Recognition of a Pseudomonas antitoxin by a helical minibinder

The surface covered by the binder lay on the antitoxin subunit of a Pseudomonas toxin-antitoxin system and drew on both ends of that chain. An N-terminal helical region offered mostly nonpolar side chains, while the C-terminal region presented a hydrophobic patch bordered by a basic loop. All structures and outcomes described here were computed, and remain plausible predictions that no measurement has confirmed.

The target sequence was: MSAKKKDDVADEAVKDAGRFTSAQMRQLEAAVKISGRKKPAVTTTATDHPPRMVAILLSGNVGDDRMEIYRAVRNGFPLQSVLNMIENSEVYKQRGVLSKIVGASDRTLARRLKTPNEILTSEQSTRALNYAEVLEKATEVLGSRELAEQWMVKPARGLDGEIPIDLISNSVGYELVTDFLTRIEYGVY

The starting binder, 91 residues in three helices, was: SDEERERHREFLRKFQALIQEYIELVKEYLRAKAAGEDVDDVDERFMIKSAHIYKKLKRLEAGAATEEEKQQVRDFLRVMEEVNLSLLESN

Folding the sequences together gives this model.
Amino acid sequence: MSAKKKDDVADEAVKDAGRFTSAQMRQLEAAVKISGRKKPAVTTTATDHPPRMVAILLSGNVGDDRMEIYRAVRNGFPLQSVLNMIENSEVYKQRGVLSKIVGASDRTLARRLKTPNEILTSEQSTRALNYAEVLEKATEVLGSRELAEQWMVKPARGLDGEIPIDLISNSVGYELVTDFLTRIEYGVY
Amino acid sequence: SDEERERHREFLRKFQALIQEYIELVKEYLRAKAAGEDVDDVDERFMIKSAHIYKKLKRLEAGAATEEEKQQVRDFLRVMEEVNLSLLESN
């Protein structure tokens, strides 16, 4: 339905007290200009939910069934599944997340990439799940994948100046990051 | 009906309050940066406060009575994302 077809008397009886206005838009545009930034060249597609990272990793729609996720990790994922997940995050590609998940040098990883159907260990699969879950949670909490990725690579005062993406491969670090995101999500009231 | 109009007015009051809260957050961010406060601290405070406003907007969207109201919230959420990304990409 276009706004033109529905701009009858009820819409024109506006309601200016509560509508997002051109004046408010200009205030925000002016703020962006003052910061010295051009509008980002990256396409912002915040209108749709990004694919769930856990679903990408598990090659399907597993929902929120924690027992099914546990079994997948116990059995281990193919390396290809981790590659699919990482391909869906520019930051995870750029920050060497694959080597952190596999726990291997770049040389060893290059050899493993020749056989991507080989199954990862349960420990490697758990690390992959940690990365998928943190990015998925951060996306939900911060409002978009792009914002979550920016947060992931900046020092966080709430994490003692640590950079969130650096904490995830360790089980304690994973808990610190997810606890911080939970505090952001639920600590406002 | 009178009930529909009152619900719509209440939606608009809540939506406008959240829009204004965000505009004030952006102004505070710019003042802090101009005052030379630490960039990582200023960016983090902005992200956290923006996340709170985002959550309130999602609740408003979910509770809105009409698809037109829901779409107004979604349109503003797109604006917020673009502004957030522009501000936070400053180094």

Binder helix 1 laid I19, Y22 and I23 along target F20, Q24 and L28. On helix 2, M47 met target W151, while D41 and E44 engaged the loop around target R157. Helix 3 reached both regions. Each step introduced mutations into the parent sequence, meaning the best binder obtained up to that point.

Where D40N and R78H were made, in the first step, predicted affinity was preserved. Binder N40 rested on target P155 as the aspartate had, and position 78 traded a faint contact with target T47 for one with A46 as the binder shifted. Neither original charge appeared essential, and the parent sequence was retained.

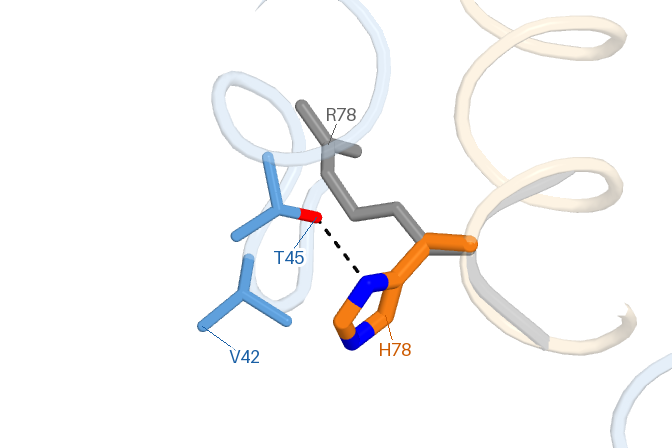
R78H near target V42 and T45, with the old binder laid onto the new pose, the old side chain gray, the new orange and target residues blue. Throughout, dashed lines are the polar contacts of just the one model drawn; some don't hold up in repeat predictions, and the text doesn't count them.

If Y54N and L87I were introduced, binding was expected to stay about the same. Binder Y54 had leaned on target G143, whereas asparagine only grazed that area, and I87 lost the leucine's marginal contacts. In the altered pose, a new salt bridge from binder R5 to target D11 may have offset one lost between binder D43 and target K154. Neither mutation was kept.

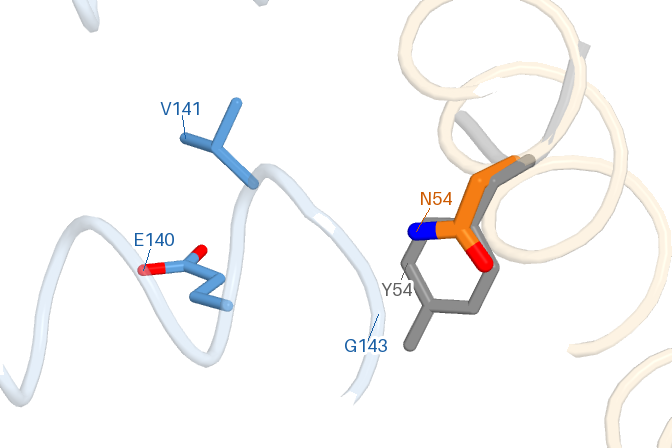
Y54N beside target E140, V141 and G143.

Following R78K and E82D, the modelled complex was about equally stable, and the parent sequence stood. The binder moved, its K78 found no lasting partner, and the shorter acid at 82 gave up a salt bridge to target K39. That bridge probably contributed little, as is common for ion pairs exposed to water.

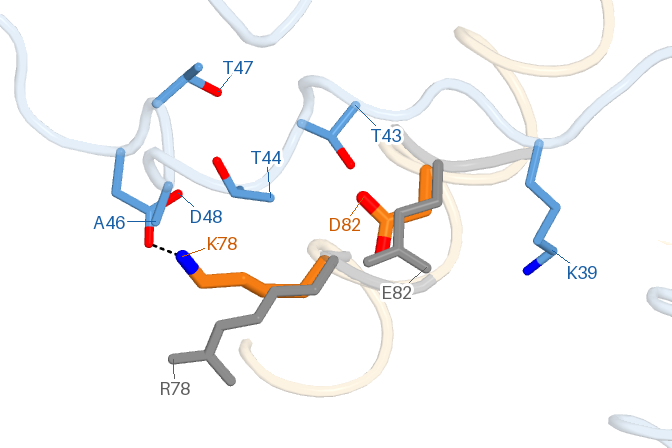
E82D and R78K with target K39, T43, T44 and T47.

Where R78E and S86A were made, computed affinity held level. Binder E78 merely brushed target T44, while A86 kept the serine's contact with target V32 and added P40. Even charge reversal was thus tolerated at 78, consistent with a peripheral position. The pair was set aside.

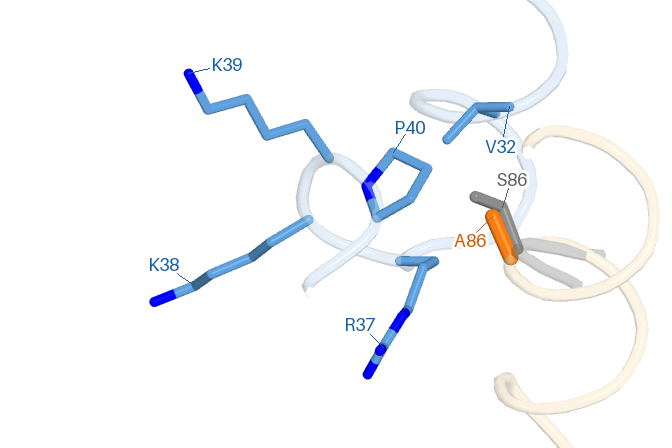
S86A among target V32, R37 and P40.

If Q16S and E82D were introduced, little change in binding was predicted. Binder Q16 had touched target G18 and hydrogen-bonded to Q24; serine, in a shifted pose, met target F20 and reached Q24 through its own backbone. Binder D82 settled against target P40, again without the salt bridge. The parent sequence was unchanged.

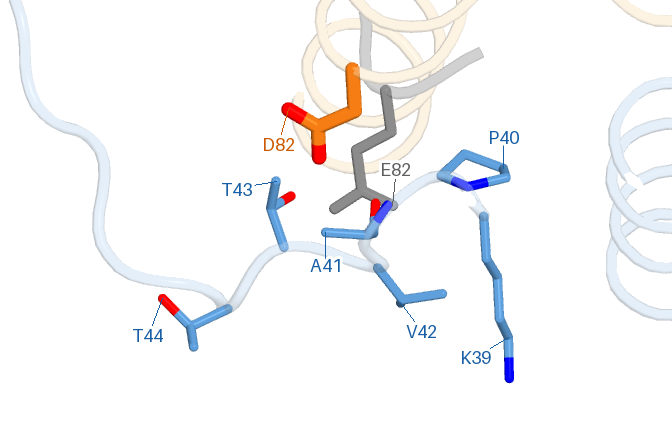
E82D alongside target residues K39 to T44.

Following I23K and E44K, the complex was predicted to be far less stable, and both were discarded. The variant could not be placed reliably, so only the old contacts offered an explanation. Binder I23 had lain against target Q24 and L28, and binder E44 had hydrogen-bonded to the backbone of target R157 and G158. Lysine cannot accept hydrogen bonds as a carboxylate does and may have been repelled by the arginine, while at 23 it put a charge at a largely nonpolar contact. Either mutation, or both, could have been responsible.

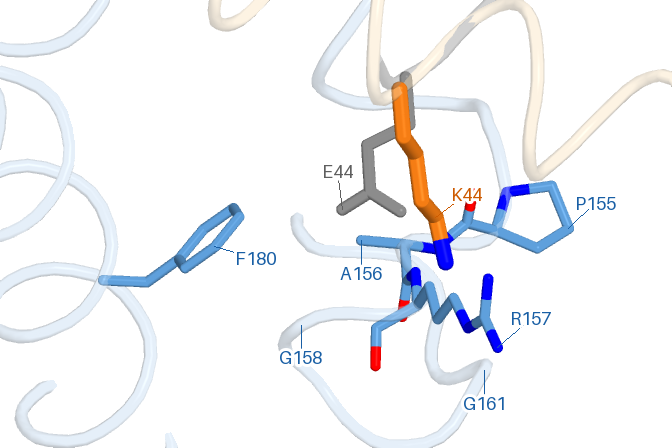
E44K laid onto the earlier design's pose, near target A156, R157 and G158.

Where M47F and E81I were made, predicted affinity climbed. Binder M47 had contacted target W151, but the phenyl ring also spread across L142, Q150 and K154. Binder E81 had hydrogen-bonded to target A46 and S144, at the price of lying near the like-charged E146. Isoleucine surrendered those bonds and fitted against target G143, S144 and L147. Fuller coverage of the hydrophobic patch and relief of repulsion were both plausible causes, although their shares could not be separated. This variant became the parent sequence.

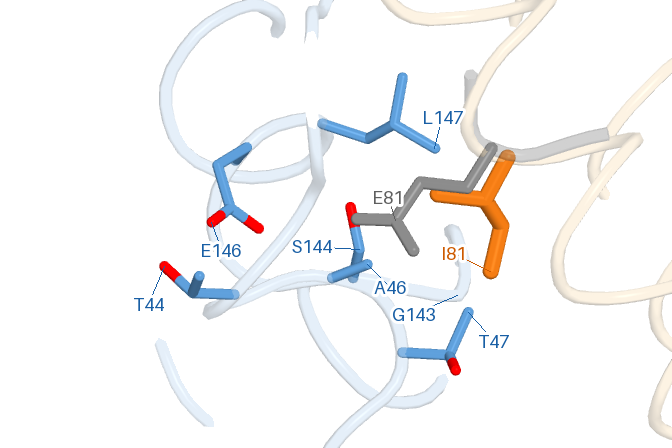
E81I with target G143, S144, E146 and L147.

If Y54R and Q72I were added, binding was expected to remain much the same. Binder R54 stayed against target G143 and gained a hydrogen bond to the backbone of E140, while position 72 lost its contact with target G18. Gain and loss may have cancelled, and neither mutation was adopted.

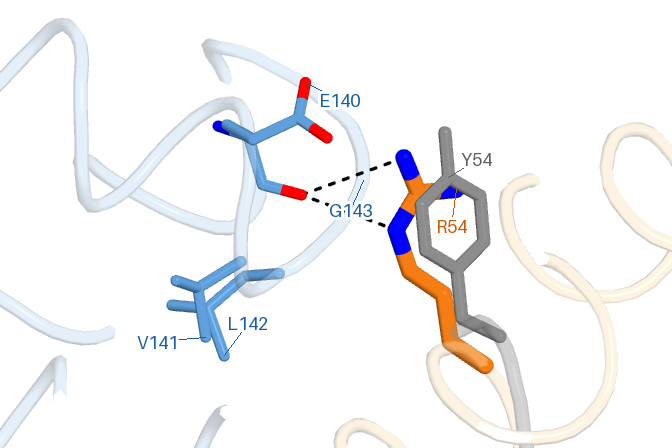
Y54R beside target residues E140 to G143.

Following D75G and E89N, computed stability was essentially unaltered. Binder D75 had only skimmed target F20, so glycine had little contact to lose, and position 89 exchanged a backbone hydrogen bond to target R37 for a hydrogen bond to Q150. The parent sequence stayed in place.

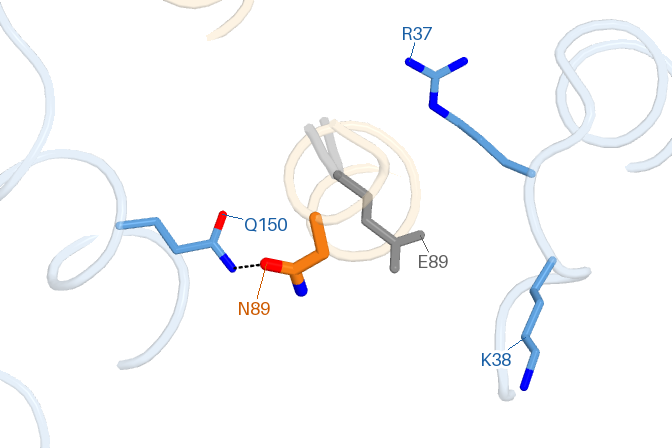
E89N with target R37, K38 and Q150.

Where R78K, V79I and E89K were made, modelled affinity rose, and all three entered the parent sequence. The binder repositioned, moving residue 79 from target F20 and M25 to Q27 and bringing binder V83 onto target L28. The new lysines only grazed target A46 and Q150, replacing firmer contacts with T47 and R37, and binder Q16 lost its hydrogen bond to target Q24. These contacts did not readily explain the gain.

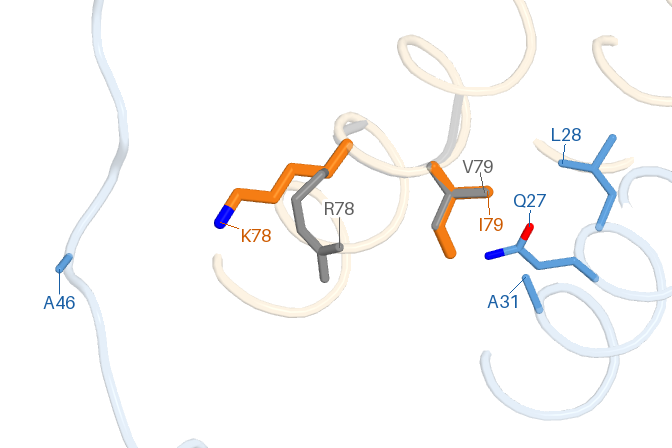
R78K and V79I near target Q27, L28, A31 and A46, with the old binder laid onto the new pose.

If E82S and S86A were introduced, predicted binding hardly changed. As the pose moved again, binder S82 met target P40, and position 86 traded a hydrogen bond to target Q24 for contact with V32 and R37. The exchange seemed an even one and was not carried forward.

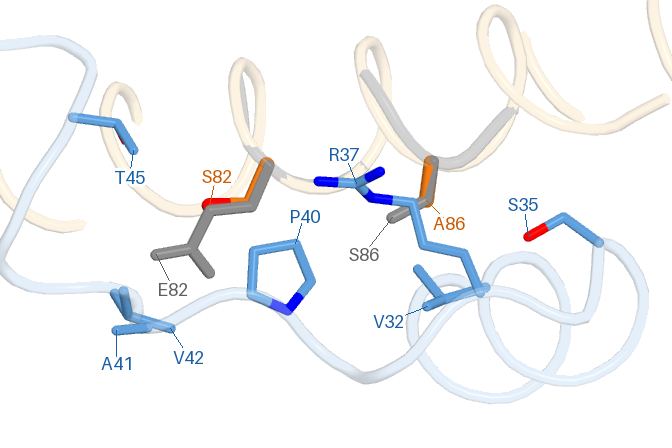
S86A and E82S near target V32, R37 and P40, with the old binder superimposed on the new pose.

Following E68D, Q71S and L87E, the modelled complex was less stable, and the variant was dropped. Binder positions 68 and 71 had no persistent target contact before or after, while 87 went from brushing target T21 to brushing V32 in a changed pose. A charge beside valine may have been unfavorable, since nonpolar isoleucine had been tolerated at 87, but such slight contacts left the cause uncertain.

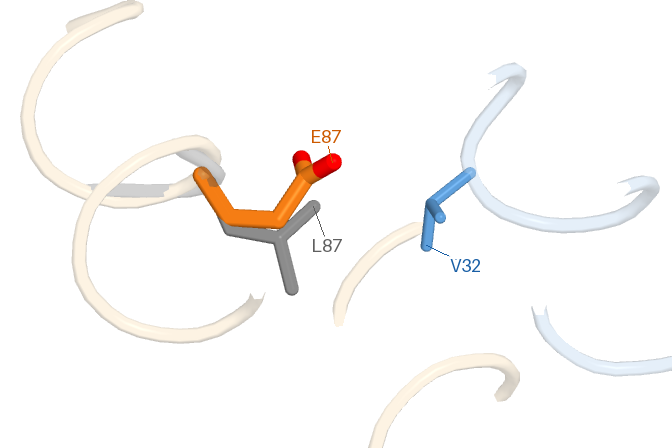
L87E near target V32, with the old binder laid onto the new pose.

Where I19W, I23H and V26I were made, predicted affinity was maintained. These binder positions had rested on target V32, L28 and M25, respectively. After a shift, the tryptophan lay across target Q24 and Q27, perhaps compensating for the faint contacts left at the other two positions. The parent sequence was kept.

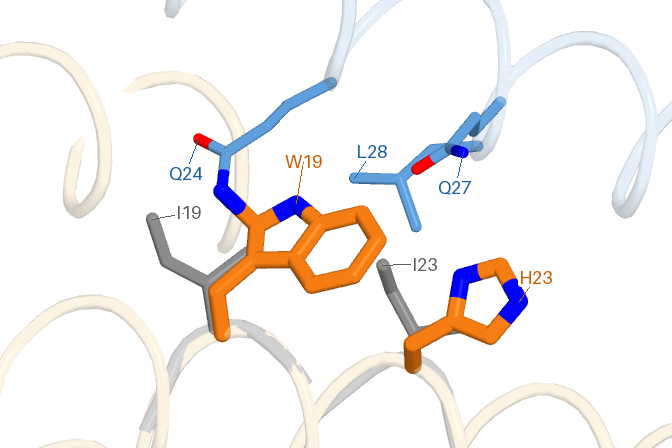
I19W and I23H near target Q24, Q27 and L28, with the old binder superimposed on the new pose.

If I23V and K27N were introduced, binding was again expected to be similar. In an adjusted pose, binder V23 retained the contact with target L28 and added Q24 and Q27, while binder position 27 withdrew from target M25. A smaller nonpolar residue seemed adequate at 23, but neither mutation was taken up.

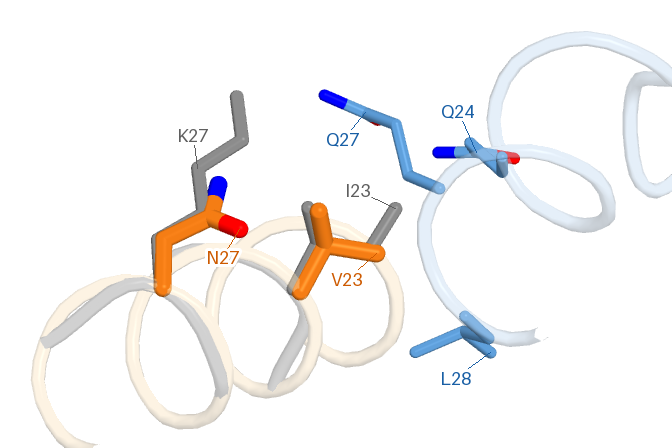
I23V and K27N near target Q24, Q27 and L28, with the old binder laid onto the new pose.

Following M80Y and N91S, the complex was predicted to be more stable, and both were kept. Binder M80 had made no lasting target contact, whereas tyrosine just reached target L142 and L147. Binder residue 91 grazed target K154 as before, and binder K89 settled against target Q150. The ring may have extended coverage of the hydrophobic patch, though the contact was light and its effect was not isolated.

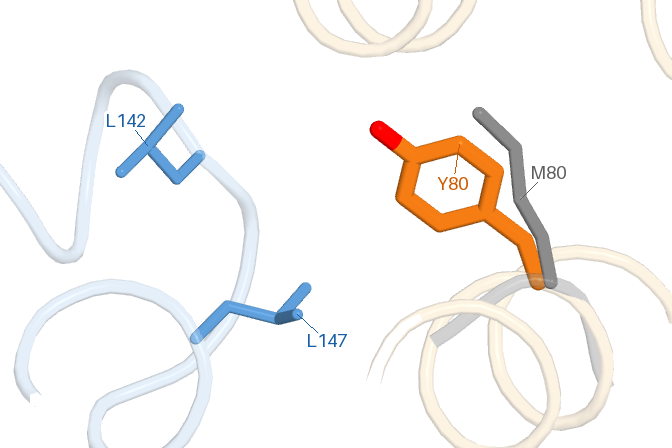
M80Y near target L142 and L147, with the old binder superimposed on the new pose.

That variant was the best overall, with predicted binding far better than at the start. It carried M47F, R78K, V79I, M80Y, E81I, E89K and N91S.

Its sequence was: SDEERERHREFLRKFQALIQEYIELVKEYLRAKAAGEDVDDVDERFFIKSAHIYKKLKRLEAGAATEEEKQQVRDFLKIYIEVNLSLLKSS

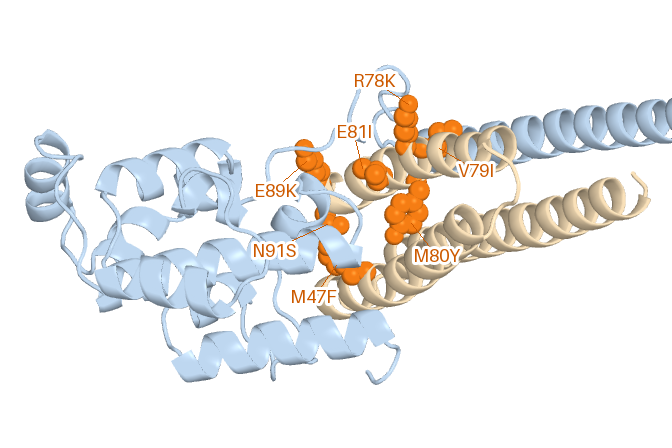
The final complex, with the target pale blue, the binder pale orange and side chains that differ from the start as orange spheres.

Taken together, the predictions favored a binder that covered the target's C-terminal hydrophobic patch, with an aromatic residue at 47 against target L142 and W151, nonpolar residues at 81 and 85 against target L147, and possibly a further ring at 80. Beside this patch, binder acids at 41, 43 and 44 complemented the target loop from K154 to G158, and binder H52 and K55 hydrogen-bonded to the backbone of target I184 and E185. On the N-terminal side, hydrophobic binder residues at 19, 22, 23, 76 and 79 covered target Q24, M25 and L28, although the pairings there varied with the pose.

The predictions disfavored lysines placed together at binder positions 23 and 44 and, less certainly, an acid at 81 or 87. Exchanging polar contacts at 16, 54, 82 and 86 made little difference. Every step that improved predicted binding included a larger or more hydrophobic side chain at 47 or at 79 to 81, and left intact the acids facing the target's basic loop.